User: The target is N-acetylmuramoyl-L-alanine amidase Sle1 from Bacillota, possibly a single domain of it.

Target sequence: MGQNQVPCPSGRYWRVEAGDTLYFIALRVGTTVAELERLNPGVNPYNLQIGQVLCLPDEQPCPSGVYWQVAPGDTLYSIARATGTTVEKLLELNPHINPYNLQVGQNICLPG

Starting minibinder: SEDERAARRFLRAVRRALRKARRKAKNKDGRDLRRGLRRGEQLVQSYKENPRDRKRIANVAKQLFRQYMEKAGVDEEVIEELLEEFEEEVQ

Modelled complex:
Amino acid sequence: MGQNQVPCPSGRYWRVEAGDTLYFIALRVGTTVAELERLNPGVNPYNLQIGQVLCLPDEQPCPSGVYWQVAPGDTLYSIARATGTTVEKLLELNPHINPYNLQVGQNICLPG
Amino acid sequence: SEDERAARRFLRAVRRALRKARRKAKNKDGRDLRRGLRRGEQLVQSYKENPRDRKRIANVAKQLFRQYMEKAGVDEEVIEELLEEFEEEVQ
Repeated sequence: MGQNQVPCPSGRYWRVEAGDTLYFIALRVGTTVAELERLNPGVNPYNLQIGQVLCLPDEQPCPSGVYWQVAPGDTLYSIARATGTTVEKLLELNPHINPYNLQVGQNICLPG
Repeated sequence: SEDERAARRFLRAVRRALRKARRKAKNKDGRDLRRGLRRGEQLVQSYKENPRDRKRIANVAKQLFRQYMEKAGVDEEVIEELLEEFEEEVQ
């Protein structure tokens, strides 16, 4: 049983569960689909298997470690207002978010 | 009004949590806990004005306090106790 293994440089893993997509995993971890694909050669982003193990990048910095979990009806504007910051600061802290398509359950890094 | 009462309760809870943390902090210069207090106080107006978001605003405060209490050298077990008390007081 010969297998080619790609080492996971970070040593951090995600085990795919029902309903996971690469997009949702990227949002949860604070990375991009492209980065997950780079770390997991041959992964099919349209057909993840339950139990499949994905290598994650090193912990991405949220410098504060403080997050807002998106709920229905949230916008970056409403989040900024509720947390005493600005949309500009939120975009700076979250360079990969789509401000026009926030997903329920998504974590938004806040300033400290 | 109910919103004013909620804001006063939140502010009281913020101040109580960080005062208790001050007594338990190993780092005695007070800088980190003063920052935590300032940040918690900055949330009072949004807490008052956004009743729909109050649970999540309180959760943001808890996360901030955890970071500042850790920086101040408060033991993890004490931090968890203080955050549970904070959450109960703002309910």

All structures and binding effects here are computed predictions, not measurements.

Good or bad for binding: Asn50His in the binder?

Advisor: Neither good nor bad, by prediction. Asn50 sits in a binder loop and only grazes the target's Arg81 and Ala82, and histidine does the same. The starting design remains the baseline.

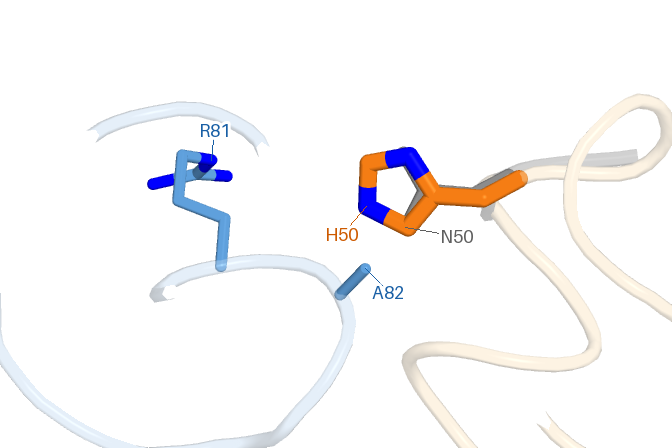
Asn50His beside target Arg81 and Ala82, with the old side chain gray, the new one orange and target residues blue. Throughout, dashed lines are the polar contacts of just the one model drawn; some don't hold up in repeat predictions, and the text doesn't count them.

User: Say what Asp53Met does to the interaction with the target.

Advisor: It tightens the predicted interaction. Asp53, in the binder's third helix, rests against target Trp68 but puts its negative charge near target Asp74. Methionine keeps the tryptophan contact and also reaches target Ser78. The gain plausibly comes from removing charge repulsion and offering the aromatic ring a nonpolar neighbor. Met53 joins the baseline.

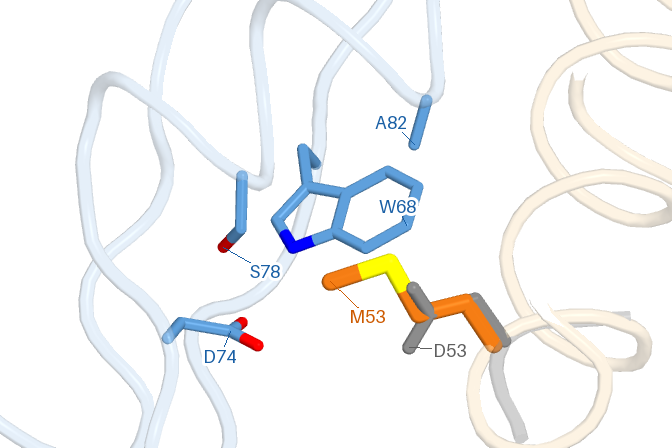
Asp53Met with target Trp68, Asp74, Ser78 and Ala82.

User: Rate Tyr68Arg as positive, negative, or null for affinity.

Advisor: Null, most likely, as modelled. Either side chain at this position in the binder's third helix only brushes target Gly112. The baseline keeps its tyrosine.

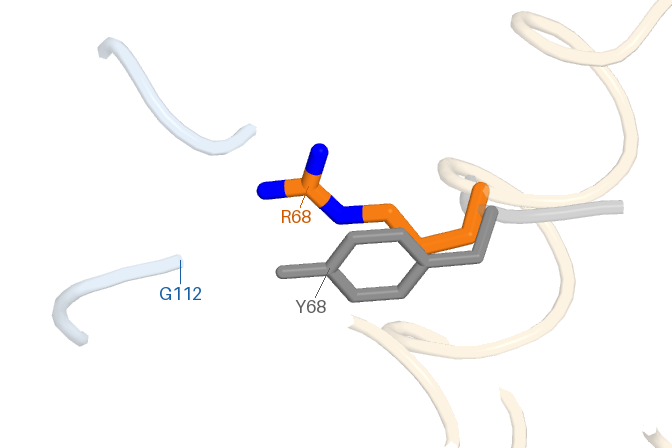
Tyr68Arg near target Gly112.

User: Explain what Arg56Tyr does to binding.

Advisor: It is predicted to impair binding severely. Arg56, in the binder's third helix, lies against target Trp68 and Ala71 and forms a salt bridge with target Asp74. The variant cannot be placed reliably on the target, so its contacts are unknown, but a neutral tyrosine cannot supply that charge pairing. Arg56 stays.

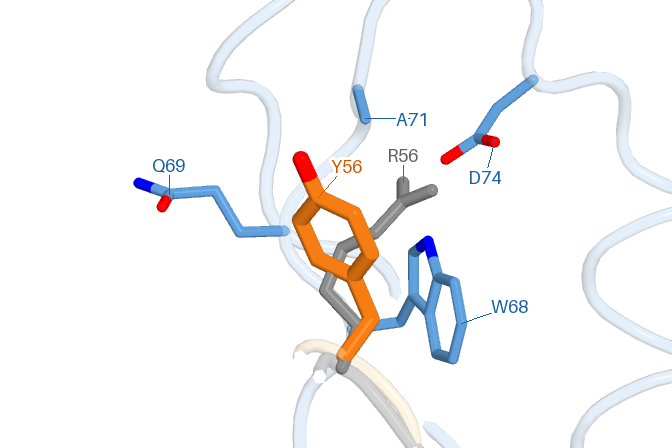
Arg56Tyr with target Trp68, Gln69, Ala71 and Asp74.

User: I'm deciding whether to order the Gln63Val variant. Does it bind better or worse than the baseline?

Advisor: Far worse; predicted binding drops sharply. From the binder's third helix, Gln63 touches target Val66 and hydrogen bonds to the backbone of target Tyr67. No dependable bound structure emerges with valine, whose short, nonpolar side chain cannot make that bond and is also less suited to a helix. Gln63 stays.

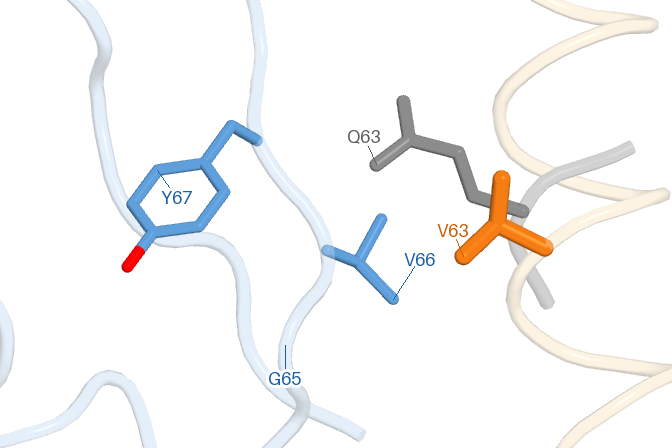
Gln63Val with target Gly65, Val66 and Tyr67.

User: Good or bad for binding: Ser46Ala together with Val60Leu?

Advisor: Very bad, in the prediction. In the binder's second helix, Ala46 still touches target Ala82 but loses serine's hydrogen bond to its backbone. In the third helix, Val60 sits against target Trp68 and Leu110, whereas leucine trades Trp68 for target Thr83.

Elsewhere, binder Arg39, Arg56 and Gln67 gain hydrogen bonds to the target backbone, while Arg56 leaves target Ala71 and binder Ile57 leaves target Trp68. The bulkier leucine may shift how the helix sits, but the two effects cannot be separated. Neither change is kept.

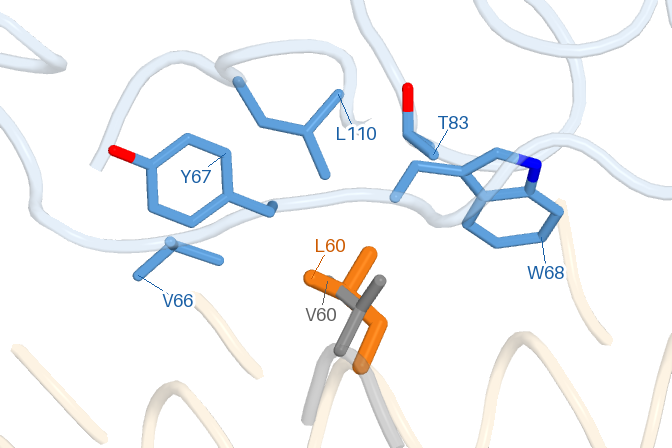
Val60Leu with target Val66, Tyr67, Trp68, Thr83 and Leu110.

User: Say what Ser46Gly plus Asn50His does to the interaction.

Advisor: The pair tightens the modelled interaction. Binder Gly46 gives up the hydrogen bond to target Ala82 and only skims that residue and target Arg81. Binder His50 now settles against Ala82, where the baseline's asparagine has no stable contact. Binder Arg56 also exchanges its contact with target Ala71 for a hydrogen bond to the backbone of target Gln69.

Since histidine alone is neutral in the starting design, glycine may make room for it, though no design isolates the glycine. Both changes enter the baseline.

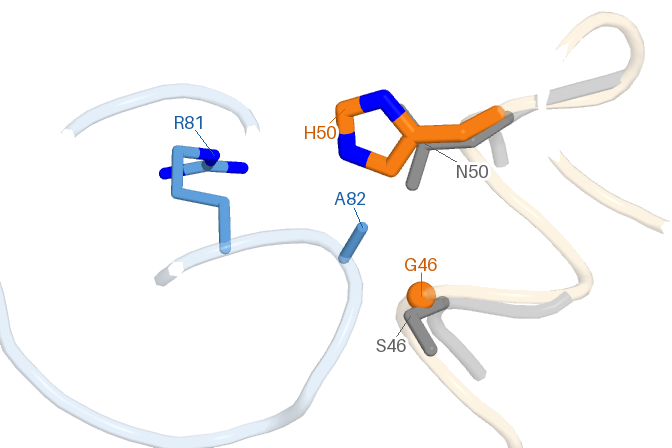
Ser46Gly and Asn50His with target Arg81 and Ala82.

User: On this baseline, rate Arg56Tyr as positive, negative, or null for affinity.

Advisor: Strongly negative, most likely, according to the prediction. Here the arginine contacts target Trp68, bonds to the backbone of target Gln69 and pairs with target Asp74. Tyrosine again yields no trustworthy placement, plausibly because those polar links help anchor the binder. The baseline stands.

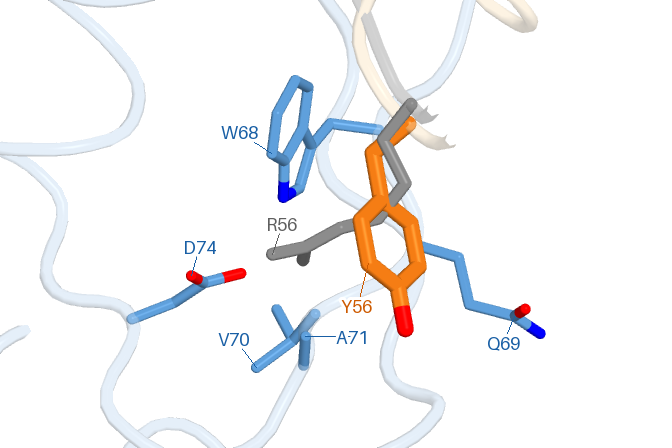
Arg56Tyr with target Trp68, Gln69, Val70, Ala71 and Asp74.

User: Explain what Arg56Lys does to binding.

Advisor: It impairs predicted binding. Lysine retains the same interactions with the target's Trp68, Gln69 and Asp74, so the contacts alone don't explain the drop. Arginine's flat guanidinium group may fit better against the ring and the carboxylate than lysine's compact amine. Arginine is retained.

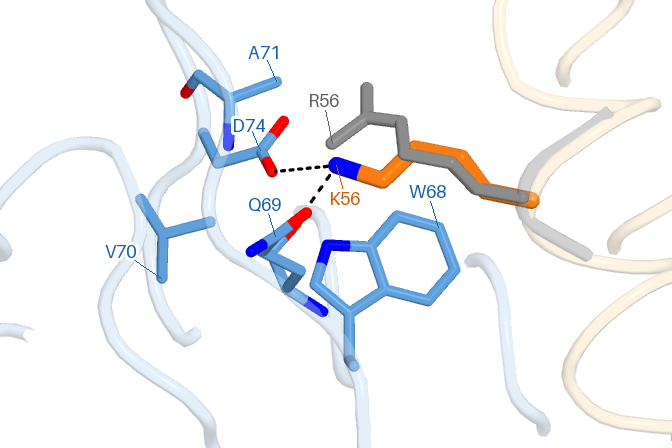
Arg56Lys with target Trp68, Gln69, Val70, Ala71 and Asp74.

User: If I order Leu64Ala, should I expect better or worse binding than the baseline?

Advisor: Neither; computed binding is about the same. Leu64, in the binder's third helix, leans on target Val66 and Gly112, while alanine scarcely reaches Val66. That packing appears dispensable, but removing it brings no gain, so leucine stays.

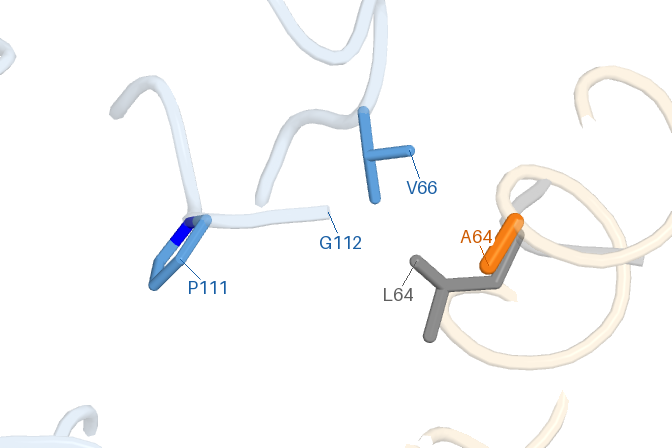
Leu64Ala with target Val66, Pro111 and Gly112.

User: Good or bad for binding: Gln42Phe with Glu49Gln?

Advisor: Bad, as predicted structures go. Both lie in the binder's second helix. Phe42 rests on target Gly84, which glutamine only grazes, but Gln49 loses glutamate's salt bridge with target Arg81. Binder Arg56 also loses its bond to the backbone of target Gln69. The polar losses may outweigh the added packing, though neither change is tested alone. Both are dropped.

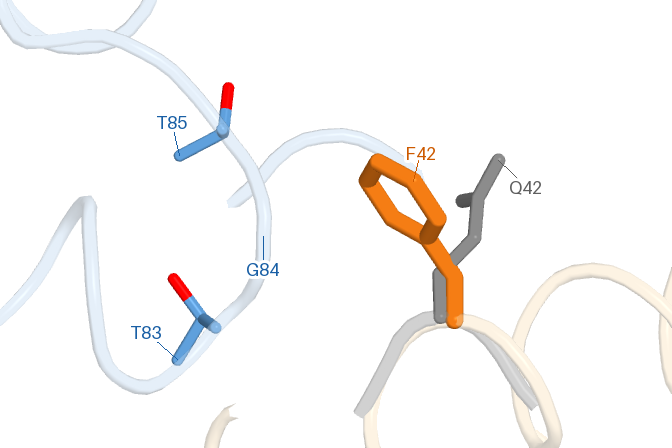
Gln42Phe with target Thr83, Gly84 and Thr85.

User: Say what Arg56Asp does to the interaction.

Advisor: It is expected to loosen the interaction greatly. The arginine's links to target Trp68, Gln69 and Asp74 give way to no reliable bound arrangement. Aspartate is much shorter and would bring a negative charge toward Asp74, probably turning attraction into repulsion. The baseline is unchanged.

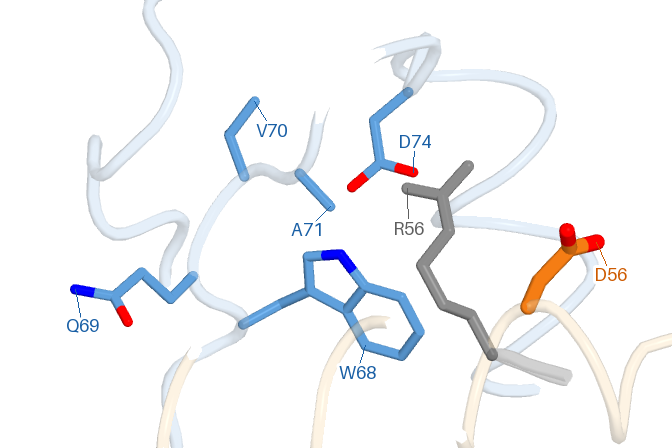
Arg56Asp with target Trp68, Gln69, Val70, Ala71 and Asp74.

User: Rate Gly46Ser plus Gln63Lys as positive, negative, or null for affinity.

Advisor: Negative, most likely, with a large predicted loss. Binder Ser46 touches target Ala82 and bonds to the backbone of target Arg81. Binder Lys63 still meets target Val66 but lacks the hydrogen bond to target Tyr67. The binder's His50, Met53 and Ile57 also lose contact with the target's Ala82, Ser78 and Trp68, respectively. The missing bond echoes Gln63Val, but serine may contribute by displacing His50. Neither change carries forward.

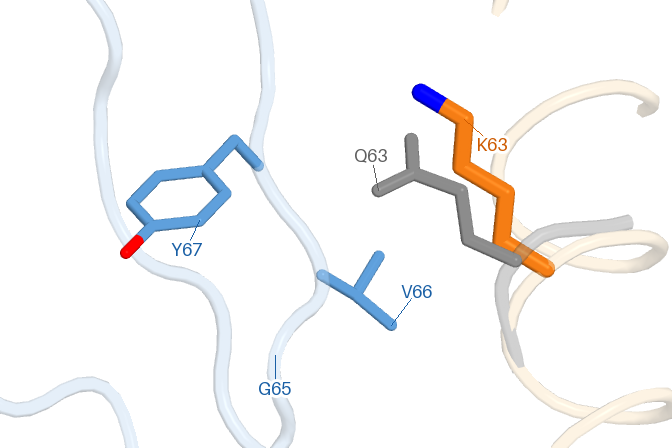
Gln63Lys with target Gly65, Val66 and Tyr67.

User: Explain what Tyr68Arg does to binding on the current baseline.

Advisor: It enhances predicted binding this time. Both side chains only brush target Gly112, and binder Leu64 loses its contact with target Val66, so the contacts offer no explanation. A change that is neutral in one sequence can apparently help in another. Arg68 joins the baseline.

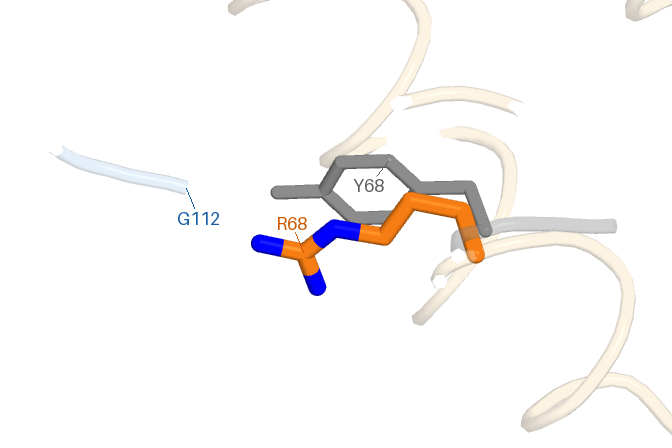
Tyr68Arg near target Gly112.

User: I'm considering ordering Gln67Leu. Does it bind better or worse than the baseline?

Advisor: Neither, it's predicted to be about the same. Gln67, in the binder's third helix, skims target Ser64, Gly65 and Val66. Leucine sits more firmly against Ser64, and binder Leu64 regains target Val66, but this extra packing seems to add little. Glutamine stays.

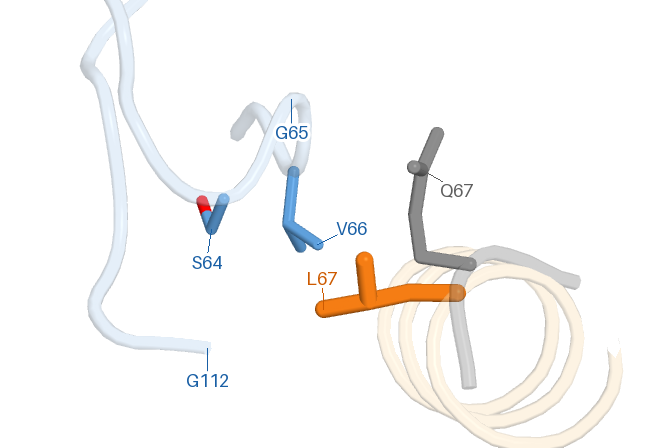
Gln67Leu with target Ser64, Gly65, Val66 and Gly112.

User: Good or bad for binding: Phe65Leu?

Advisor: Neither good nor bad, as modelled. At this position in the binder's third helix, neither residue makes lasting contact with the target, which probably explains the tolerance. The baseline keeps Phe65.

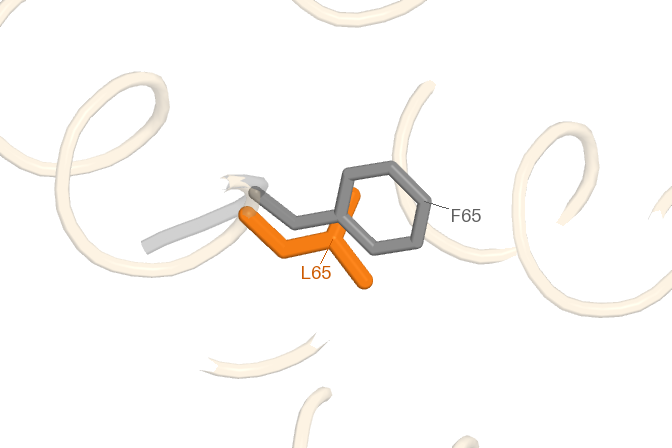
Phe65Leu, with no target residue close enough to draw.

User: Say what Glu49Tyr together with Arg56Tyr does to the interaction.

Advisor: The pair greatly loosens the predicted interaction. Binder Tyr49 loses the salt bridge to target Arg81 and finds no stable replacement. Binder Tyr56 lies against target Trp68 and Ala71 but lacks the bridge to target Asp74. Binder Met53 gains contact with target Ala82, while binder Arg39 loses its bond to the backbone of target Pro111. Arg56Tyr alone is very damaging on earlier baselines and could suffice here, leaving the cost of Glu49Tyr unknown. Neither is kept.

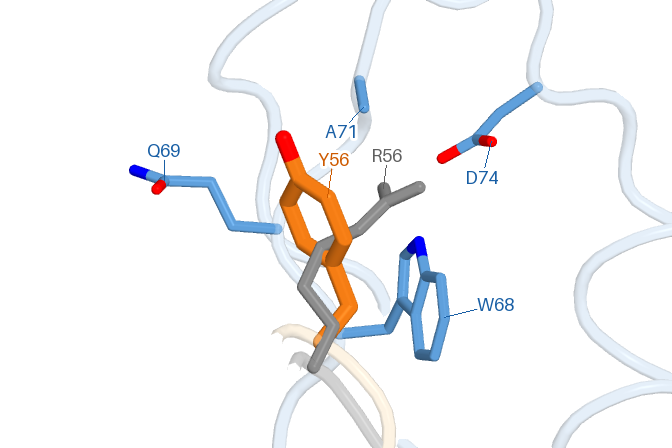
Arg56Tyr with target Trp68, Gln69, Ala71 and Asp74.

User: Which design is best overall?

Advisor: The one carrying Ser46Gly, Asn50His, Asp53Met and Tyr68Arg. It is predicted to bind far better than the start, with a confidently modelled interface.

Final sequence: SEDERAARRFLRAVRRALRKARRKAKNKDGRDLRRGLRRGEQLVQGYKEHPRMRKRIANVAKQLFRQRMEKAGVDEEVIEELLEEFEEEVQ

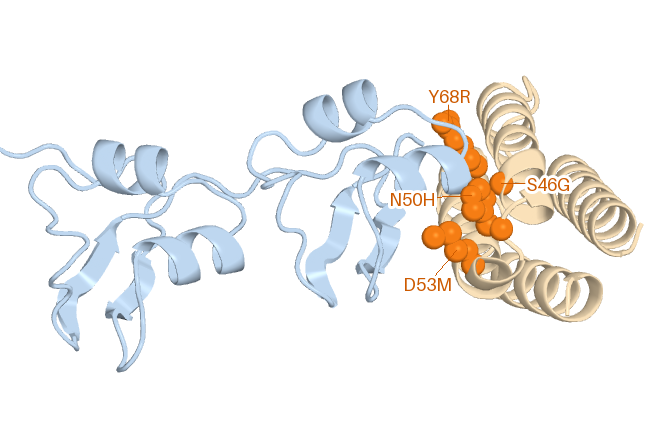
The final complex, with the target pale blue, the binder pale orange and side chains that differ from the start as orange spheres.

User: What does this target want from a binder?

Advisor: The predictions favor nonpolar packing around target Trp68, secured by specific polar contacts. Binder position 56 prefers arginine, which covers that ring and pairs with target Asp74; even lysine falls short. Position 63 favors glutamine, bonding to the backbone of target Tyr67. Binder Met53, Ile57 and Val60 supply the nonpolar surface.

Nearby, the predictions favor binder Gly46 and His50 together beside target Arg81 and Ala82, and probably an acidic residue at 49 to pair with Arg81. Binder Arg39 bonds to the backbone of target Thr83 and Pro111, and binder Leu43 rests on Thr83, though neither is varied. Binder Arg68 helps in the final context for unclear reasons, while positions 64, 65 and 67 tolerate the changes tried.

For predicted binding, avoid negative charge near target Asp74 and replacement of binder Arg56 or Gln63. Be wary of enlarging binder Val60 or neutralizing Glu49, although that evidence comes only from paired changes.